Editing a minibinder against a DUF3783 domain-containing protein

The target is a DUF3783 domain-containing protein from unclassified Oscillospiraceae.

Target sequence: MAAGEVVLMYRLEGDRGRKLKMIFVQNGLRIRQIPREEYNQPIGALAGIKEIPRVEEVYDGDELAEEMLVFRGVYGKRLDLLLAQMRKNKVAVNLKAILTEHNVGWSGLQLYEELKKEHEQMHS

Starting binder: GFVEVTVPRSKKLKKRIIELAKEYNYAIAELLSDDEDDPNGEQTYYFAPAKSAKDLPMTPEEFKEFIKSQ

Here is the predicted structure of the unmutated complex.
Amino acid sequence: MAAGEVVLMYRLEGDRGRKLKMIFVQNGLRIRQIPREEYNQPIGALAGIKEIPRVEEVYDGDELAEEMLVFRGVYGKRLDLLLAQMRKNKVAVNLKAILTEHNVGWSGLQLYEELKKEHEQMHS
Amino acid sequence: GFVEVTVPRSKKLKKRIIELAKEYNYAIAELLSDDEDDPNGEQTYYFAPAKSAKDLPMTPEEFKEFIKSQ
């Protein structure tokens, strides 16, 4: 079984999340909705990479201030088309990342902070 | 159109569900869960109208109930 195309959805449990899930289903992605309690978990573990262990702690801090998506196995033209479909349906998400060997061990919280920093630098 | 269905995990049922989704013009995807290797667990499937679909033989809610009856 291929590692597959996976999307992790952070802070997307309402109507926007439902619309995004429809798009992801139409594109054949495996989906995981990430509850607040798992924001401290490594994104690799949440994306199904068995070599990356979960941590024992349960996150009880604040909700993310912004929506975030993490993609595993979705690249290039396929990712471009997916993002275009999201824009066409008015459900674009600002904070997006691809899971890599370099970030596989980062928690969703760590990734979020990095993406916020990058986003602010590009729009400041 | 988006609906989700949770059924017992079964290779035979999965194959059947995939065939039915194709037949009825639904795209299908799986929920990724921590227990995906447990043969006694459950599998959640997500359905949405296929991008190419002009007509749906069943509405999403009818299809959801149809899959649950399998």

Every structure and binding outcome here is a computational prediction, and none comes from an assay.

Problem: Does E to Q at position 30, in the binder's second strand, improve predicted binding, or is it a liability?

Solution: It's a large liability. E30 makes a backbone hydrogen bond with target I31, whereas the variant has no reliable pose. Glutamine could make that bond too, so the lost negative charge near target R30 may be what matters.

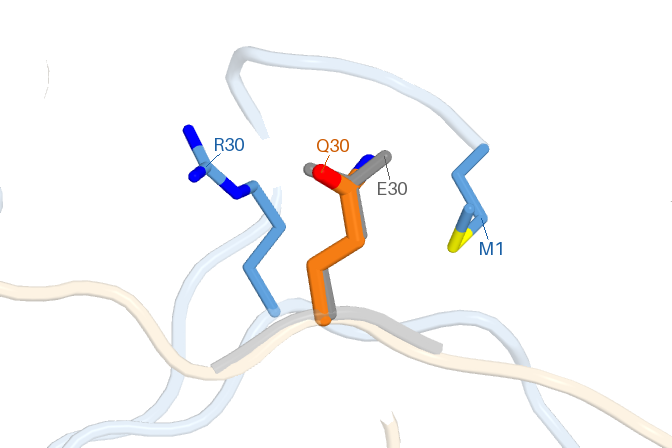
E to Q at position 30 near target M1 and R30, with the old side chain gray, the new one orange and target residues blue. Only one of the repeated predictions is pictured each time, with dashes for its possible hydrogen bonds; the discussion ignores those that don't recur across predictions.

Problem: How would you describe the impact of D to M at loop position 34 on predicted binding?

Solution: Strongly negative, most likely. D34 forms salt bridges with target R32 and R54, despite lying near the like-charged E38. Methionine trades them for packing against target E38, L46 and R54, and binder E30 and L32 each lose a hydrogen bond. The bridges may anchor the adjoining strand.

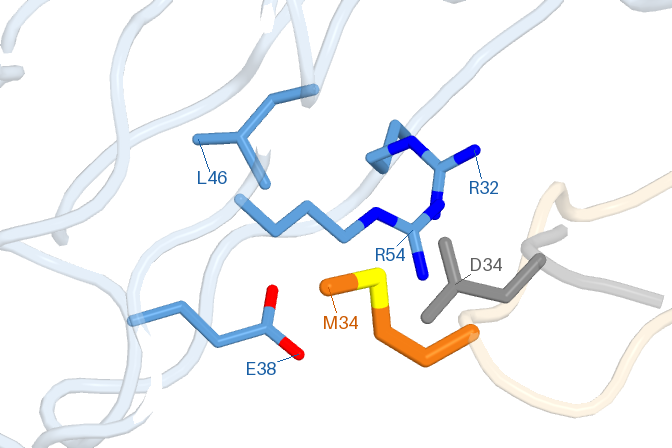
D to M at position 34, with target R32, E38, L46 and R54.

Problem: Is the modelled interaction likely to be reinforced by E to Y at strand position 30?

Solution: No, it is likely to be severely undermined. The incumbent's backbone bond to target I31 gives way to an uncertain pose. Like glutamine, tyrosine removes the charge, and it also adds bulk.

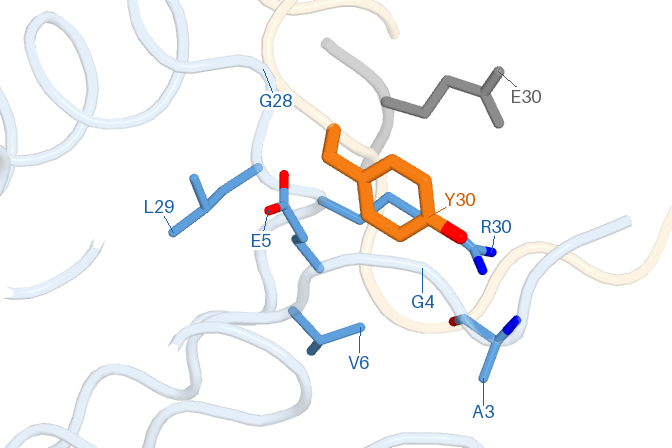
E to Y at position 30, laid onto the incumbent's pose near target V6, G28, L29 and R30.

Problem: With G to D at position 1, is the binder predicted to hold the target less or more avidly than the incumbent?

Solution: More avidly. G1 only grazes target M22, but aspartate forms a salt bridge with R18 on the same helix, plausibly tethering the binder's loose end. Binder A29 also gains contact with target G28. This variant becomes the incumbent.

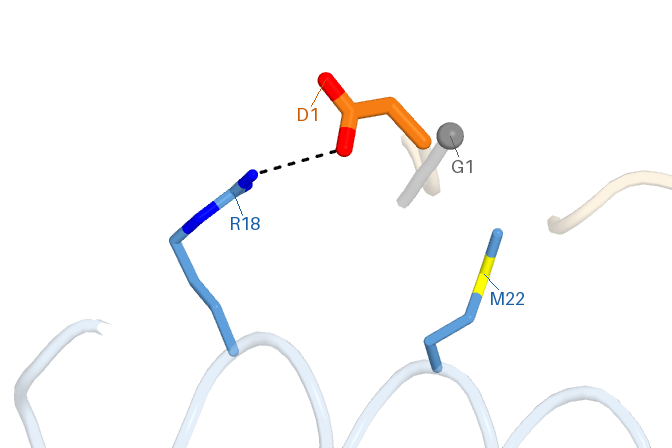
G to D at position 1, with target R18 and M22.

Problem: Does E to S at loop position 36 make a poorer predicted binder than the incumbent?

Solution: No, a roughly equivalent one. E36 bridges to target R30 and K50, while serine hardly reaches R30. These bridges seem dispensable, perhaps because other acidic binder residues lie nearby. The incumbent stays.

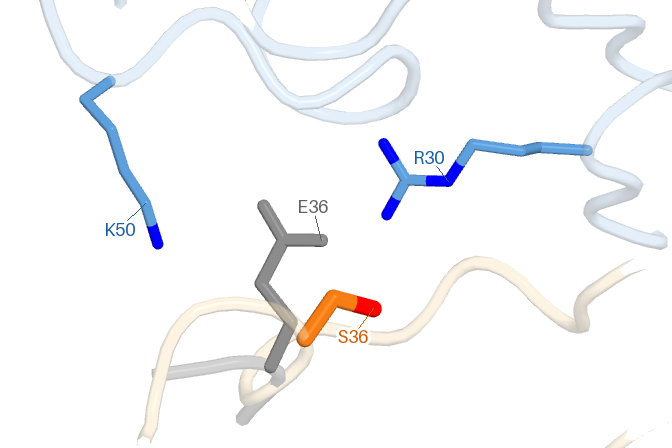
E to S at position 36, with target R30 and K50.

Problem: Might the variant with E to D at strand position 30 be expected to bind more poorly?

Solution: Yes, poorer binding is expected. In this incumbent, E30 has a salt bridge with target R30 as well as its backbone bond to I31. Aspartate keeps both and rests against R30, so the contacts don't explain the decline. Charge may help hold the pose, with glutamate's length fitting better.

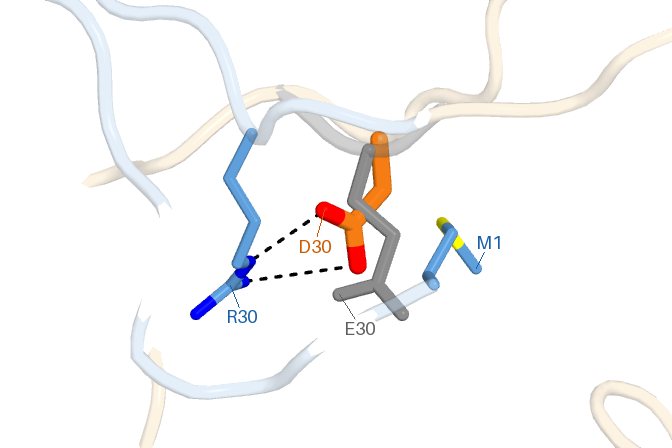
E to D at position 30, with target M1 and R30.

Problem: Does L to N at position 32, in the second strand, help predicted binding or harm it?

Solution: It harms it greatly. L32 nestles against target V6, R32 and A47, and makes backbone hydrogen bonds with I31 and R32. With asparagine, no dependable pose emerges. A polar amide probably suits this largely nonpolar patch poorly.

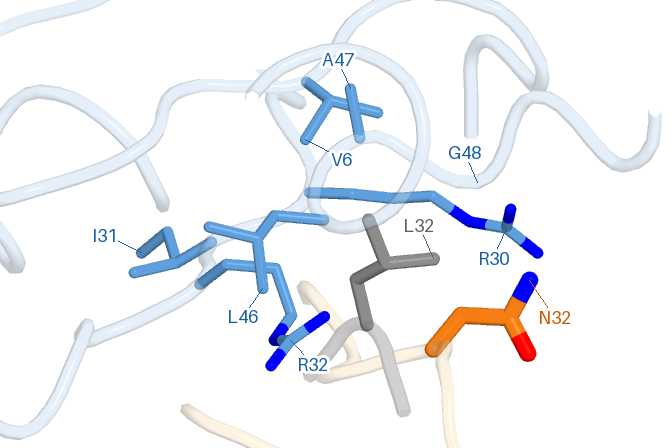
L to N at position 32, with target V6, I31, R32 and A47 among its neighbours.

Problem: What impact does A to V at position 48, in the third strand, have on computed binding?

Solution: A very negative one, most likely. A48 sits against target M22 and V25. Valine also reaches Q26, but binder P49 loses its hydrogen bond to that residue and binder A29 leaves target G28. The extra bulk may push the sheet away from the helix.

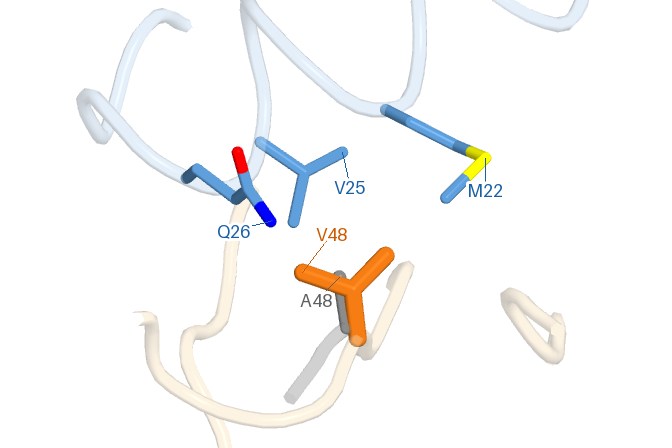
A to V at position 48, with target M22, V25 and Q26.

Problem: Is the predicted interaction reinforced by P to S at position 49, also in the third strand?

Solution: No, it is likely much weakened. Serine keeps proline's backbone bond to target Q26, and binder F2 gains contact with target V25, but the bridge from binder D1 to target R18 disappears. Proline's rigidity may help position this side of the binder.

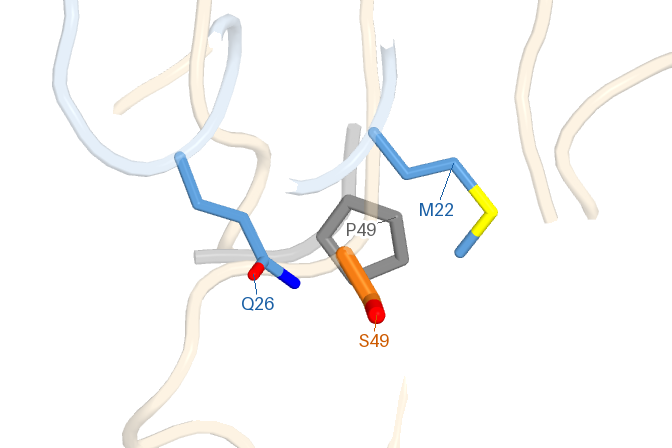
P to S at position 49, with target M22 and Q26.

Problem: Is the variant with E to I at strand position 30 predicted to bind less or more avidly than the incumbent?

Solution: Far less avidly. E30 bridges to target R30 and pairs with the backbone of I31, while the isoleucine variant cannot be placed with confidence. Isoleucine generally favors strands, but that seems not to make up for the missing charge.

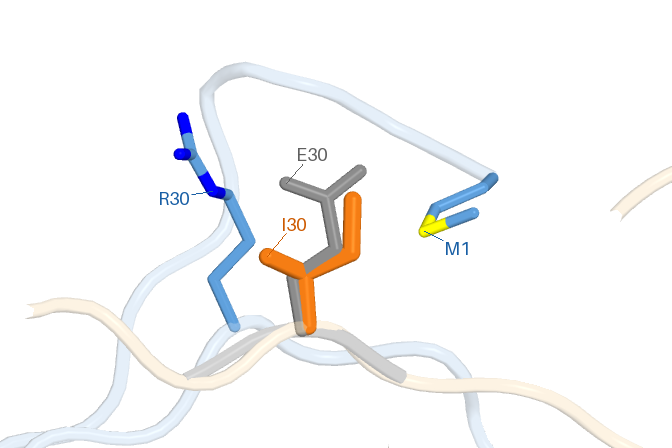
E to I at position 30, with target M1 and R30.

Problem: Does S to D at loop position 33 give a poorer binder in the model?

Solution: No, a better one. Both residues make a backbone hydrogen bond with target R32, so no new contact accounts for the gain. Extra negative charge may complement this arginine-rich surface. The edit joins D1 in the incumbent.

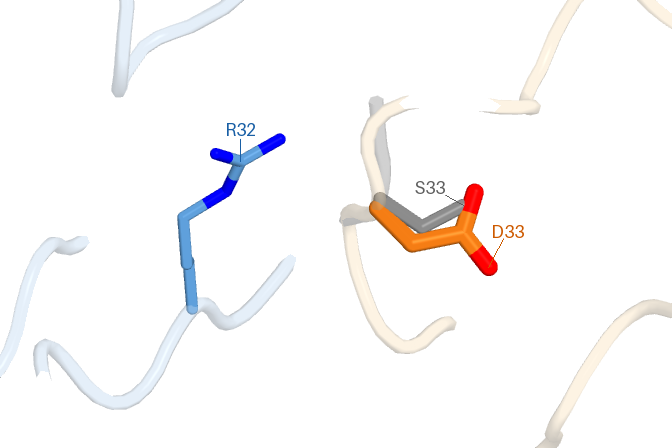
S to D at position 33, with target R32.

Problem: Might L to V at strand position 32 be expected to weaken binding?

Solution: Yes, much poorer binding is expected. Valine keeps the backbone pairing with target I31 and lies against R30, I31 and R32, but misses leucine's partners V6 and A47. Binder positions 32 and 33 both lose their hydrogen bonds to target R32. Together with asparagine, this suggests the site needs reach as well as hydrophobicity.

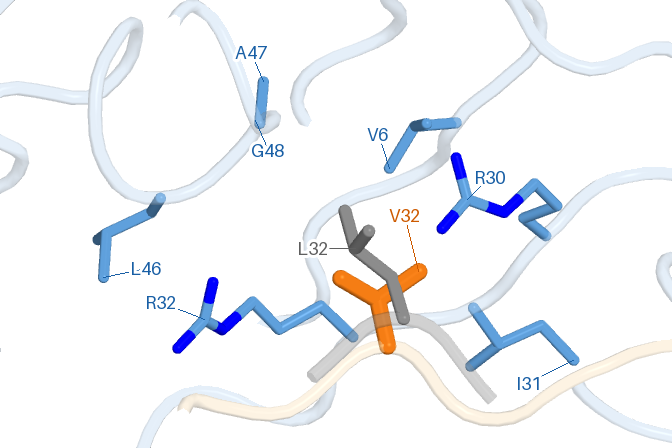
L to V at position 32, with target V6, R30, I31, R32 and A47.

Problem: Is F to L at position 47, in the third strand, a gain or a liability for predicted binding?

Solution: It's a liability. Either residue only brushes target V25. Elsewhere, binder A27 gains contact with V25 and binder K51 loses target Q26. The effect may be indirect, with the aromatic ring supporting the binder's own fold.

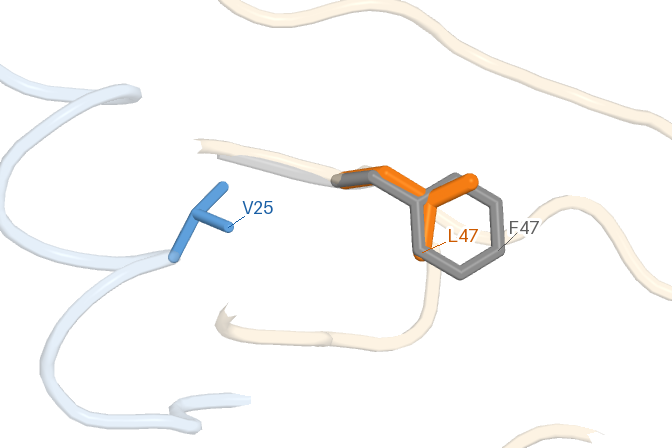
F to L at position 47, with target V25.

Problem: How would you describe the predicted impact of D to E at loop position 34?

Solution: Sharply negative, most likely. Glutamate loses the bridges to target R32 and R54 yet stays near the repelling E38. Binder E36 picks up a bridge to R32, but binder L32 loses its hydrogen bond there and its contact with target A47. As with methionine, a longer side chain seems to disturb the fit.

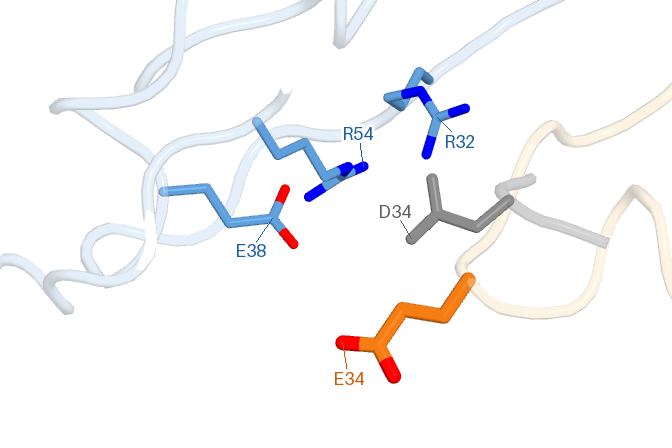
D to E at position 34, with target R32, E38 and R54.

Problem: Is the modelled interaction likely to be strengthened by K to L at loop position 51?

Solution: Yes, likely strengthened. Both side chains lean on target Q26, so the contacts leave the reason open. Leucine may pack more snugly, or shedding a positive charge may suit this basic surface. The incumbent now carries L51 along with D1 and D33.

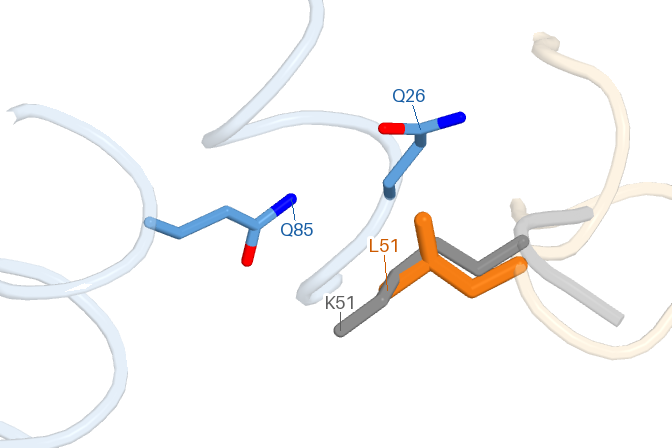
K to L at position 51, with target Q26 and Q85.

Problem: Made on this incumbent, does E to Y at strand position 30 give less or more avid predicted binding?

Solution: Less avid. Here E30 touches target M1 and pairs with the backbone of I31. Tyrosine gives up M1 and pairs with both L29 and I31. The pose holds this time, perhaps steadied by the accumulated edits, but the extra backbone bond apparently cannot replace glutamate. The incumbent stays.

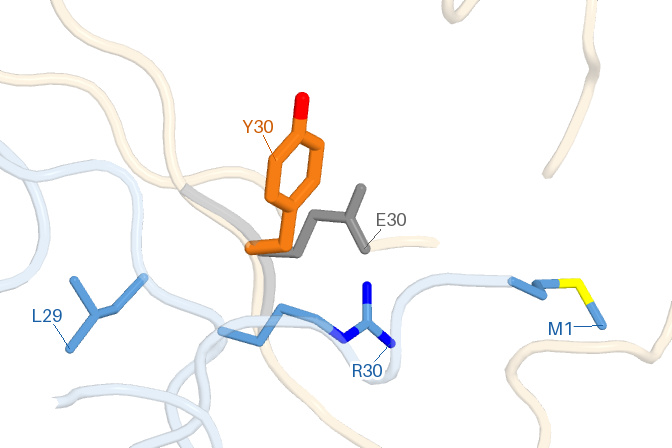
E to Y at position 30, with target M1, L29 and R30.

The best design overall carries G to D at position 1, S to D at position 33 and K to L at position 51. It has a confidently modelled interface and is predicted to bind far better than the start.

Final binder: DFVEVTVPRSKKLKKRIIELAKEYNYAIAELLDDDEDDPNGEQTYYFAPALSAKDLPMTPEEFKEFIKSQ

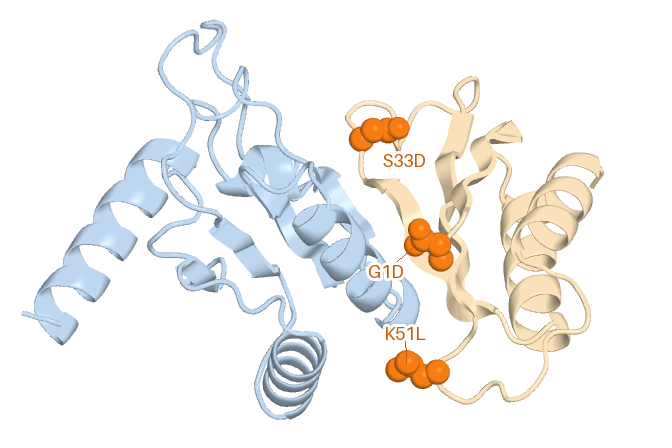
The final complex, with the target pale blue, the binder pale orange and side chains that differ from the start as orange spheres.

The predictions favor a binder strand that pairs with target I31, with glutamate at position 30 and a leucine at 32 that reaches target V6 and A47. They favor aspartate at 34, between target R32 and R54, and also at 33 and at 1, the latter facing target R18. Along the target helix bearing M22, V25 and Q26, they prefer a small alanine at 48, a rigid proline at 49 and leucine at 51, with phenylalanine kept at 47. Position 36 tolerates serine. They disfavor neutral or shorter residues at 30, polar or shorter ones at 32, longer ones at 34 and added bulk at 48.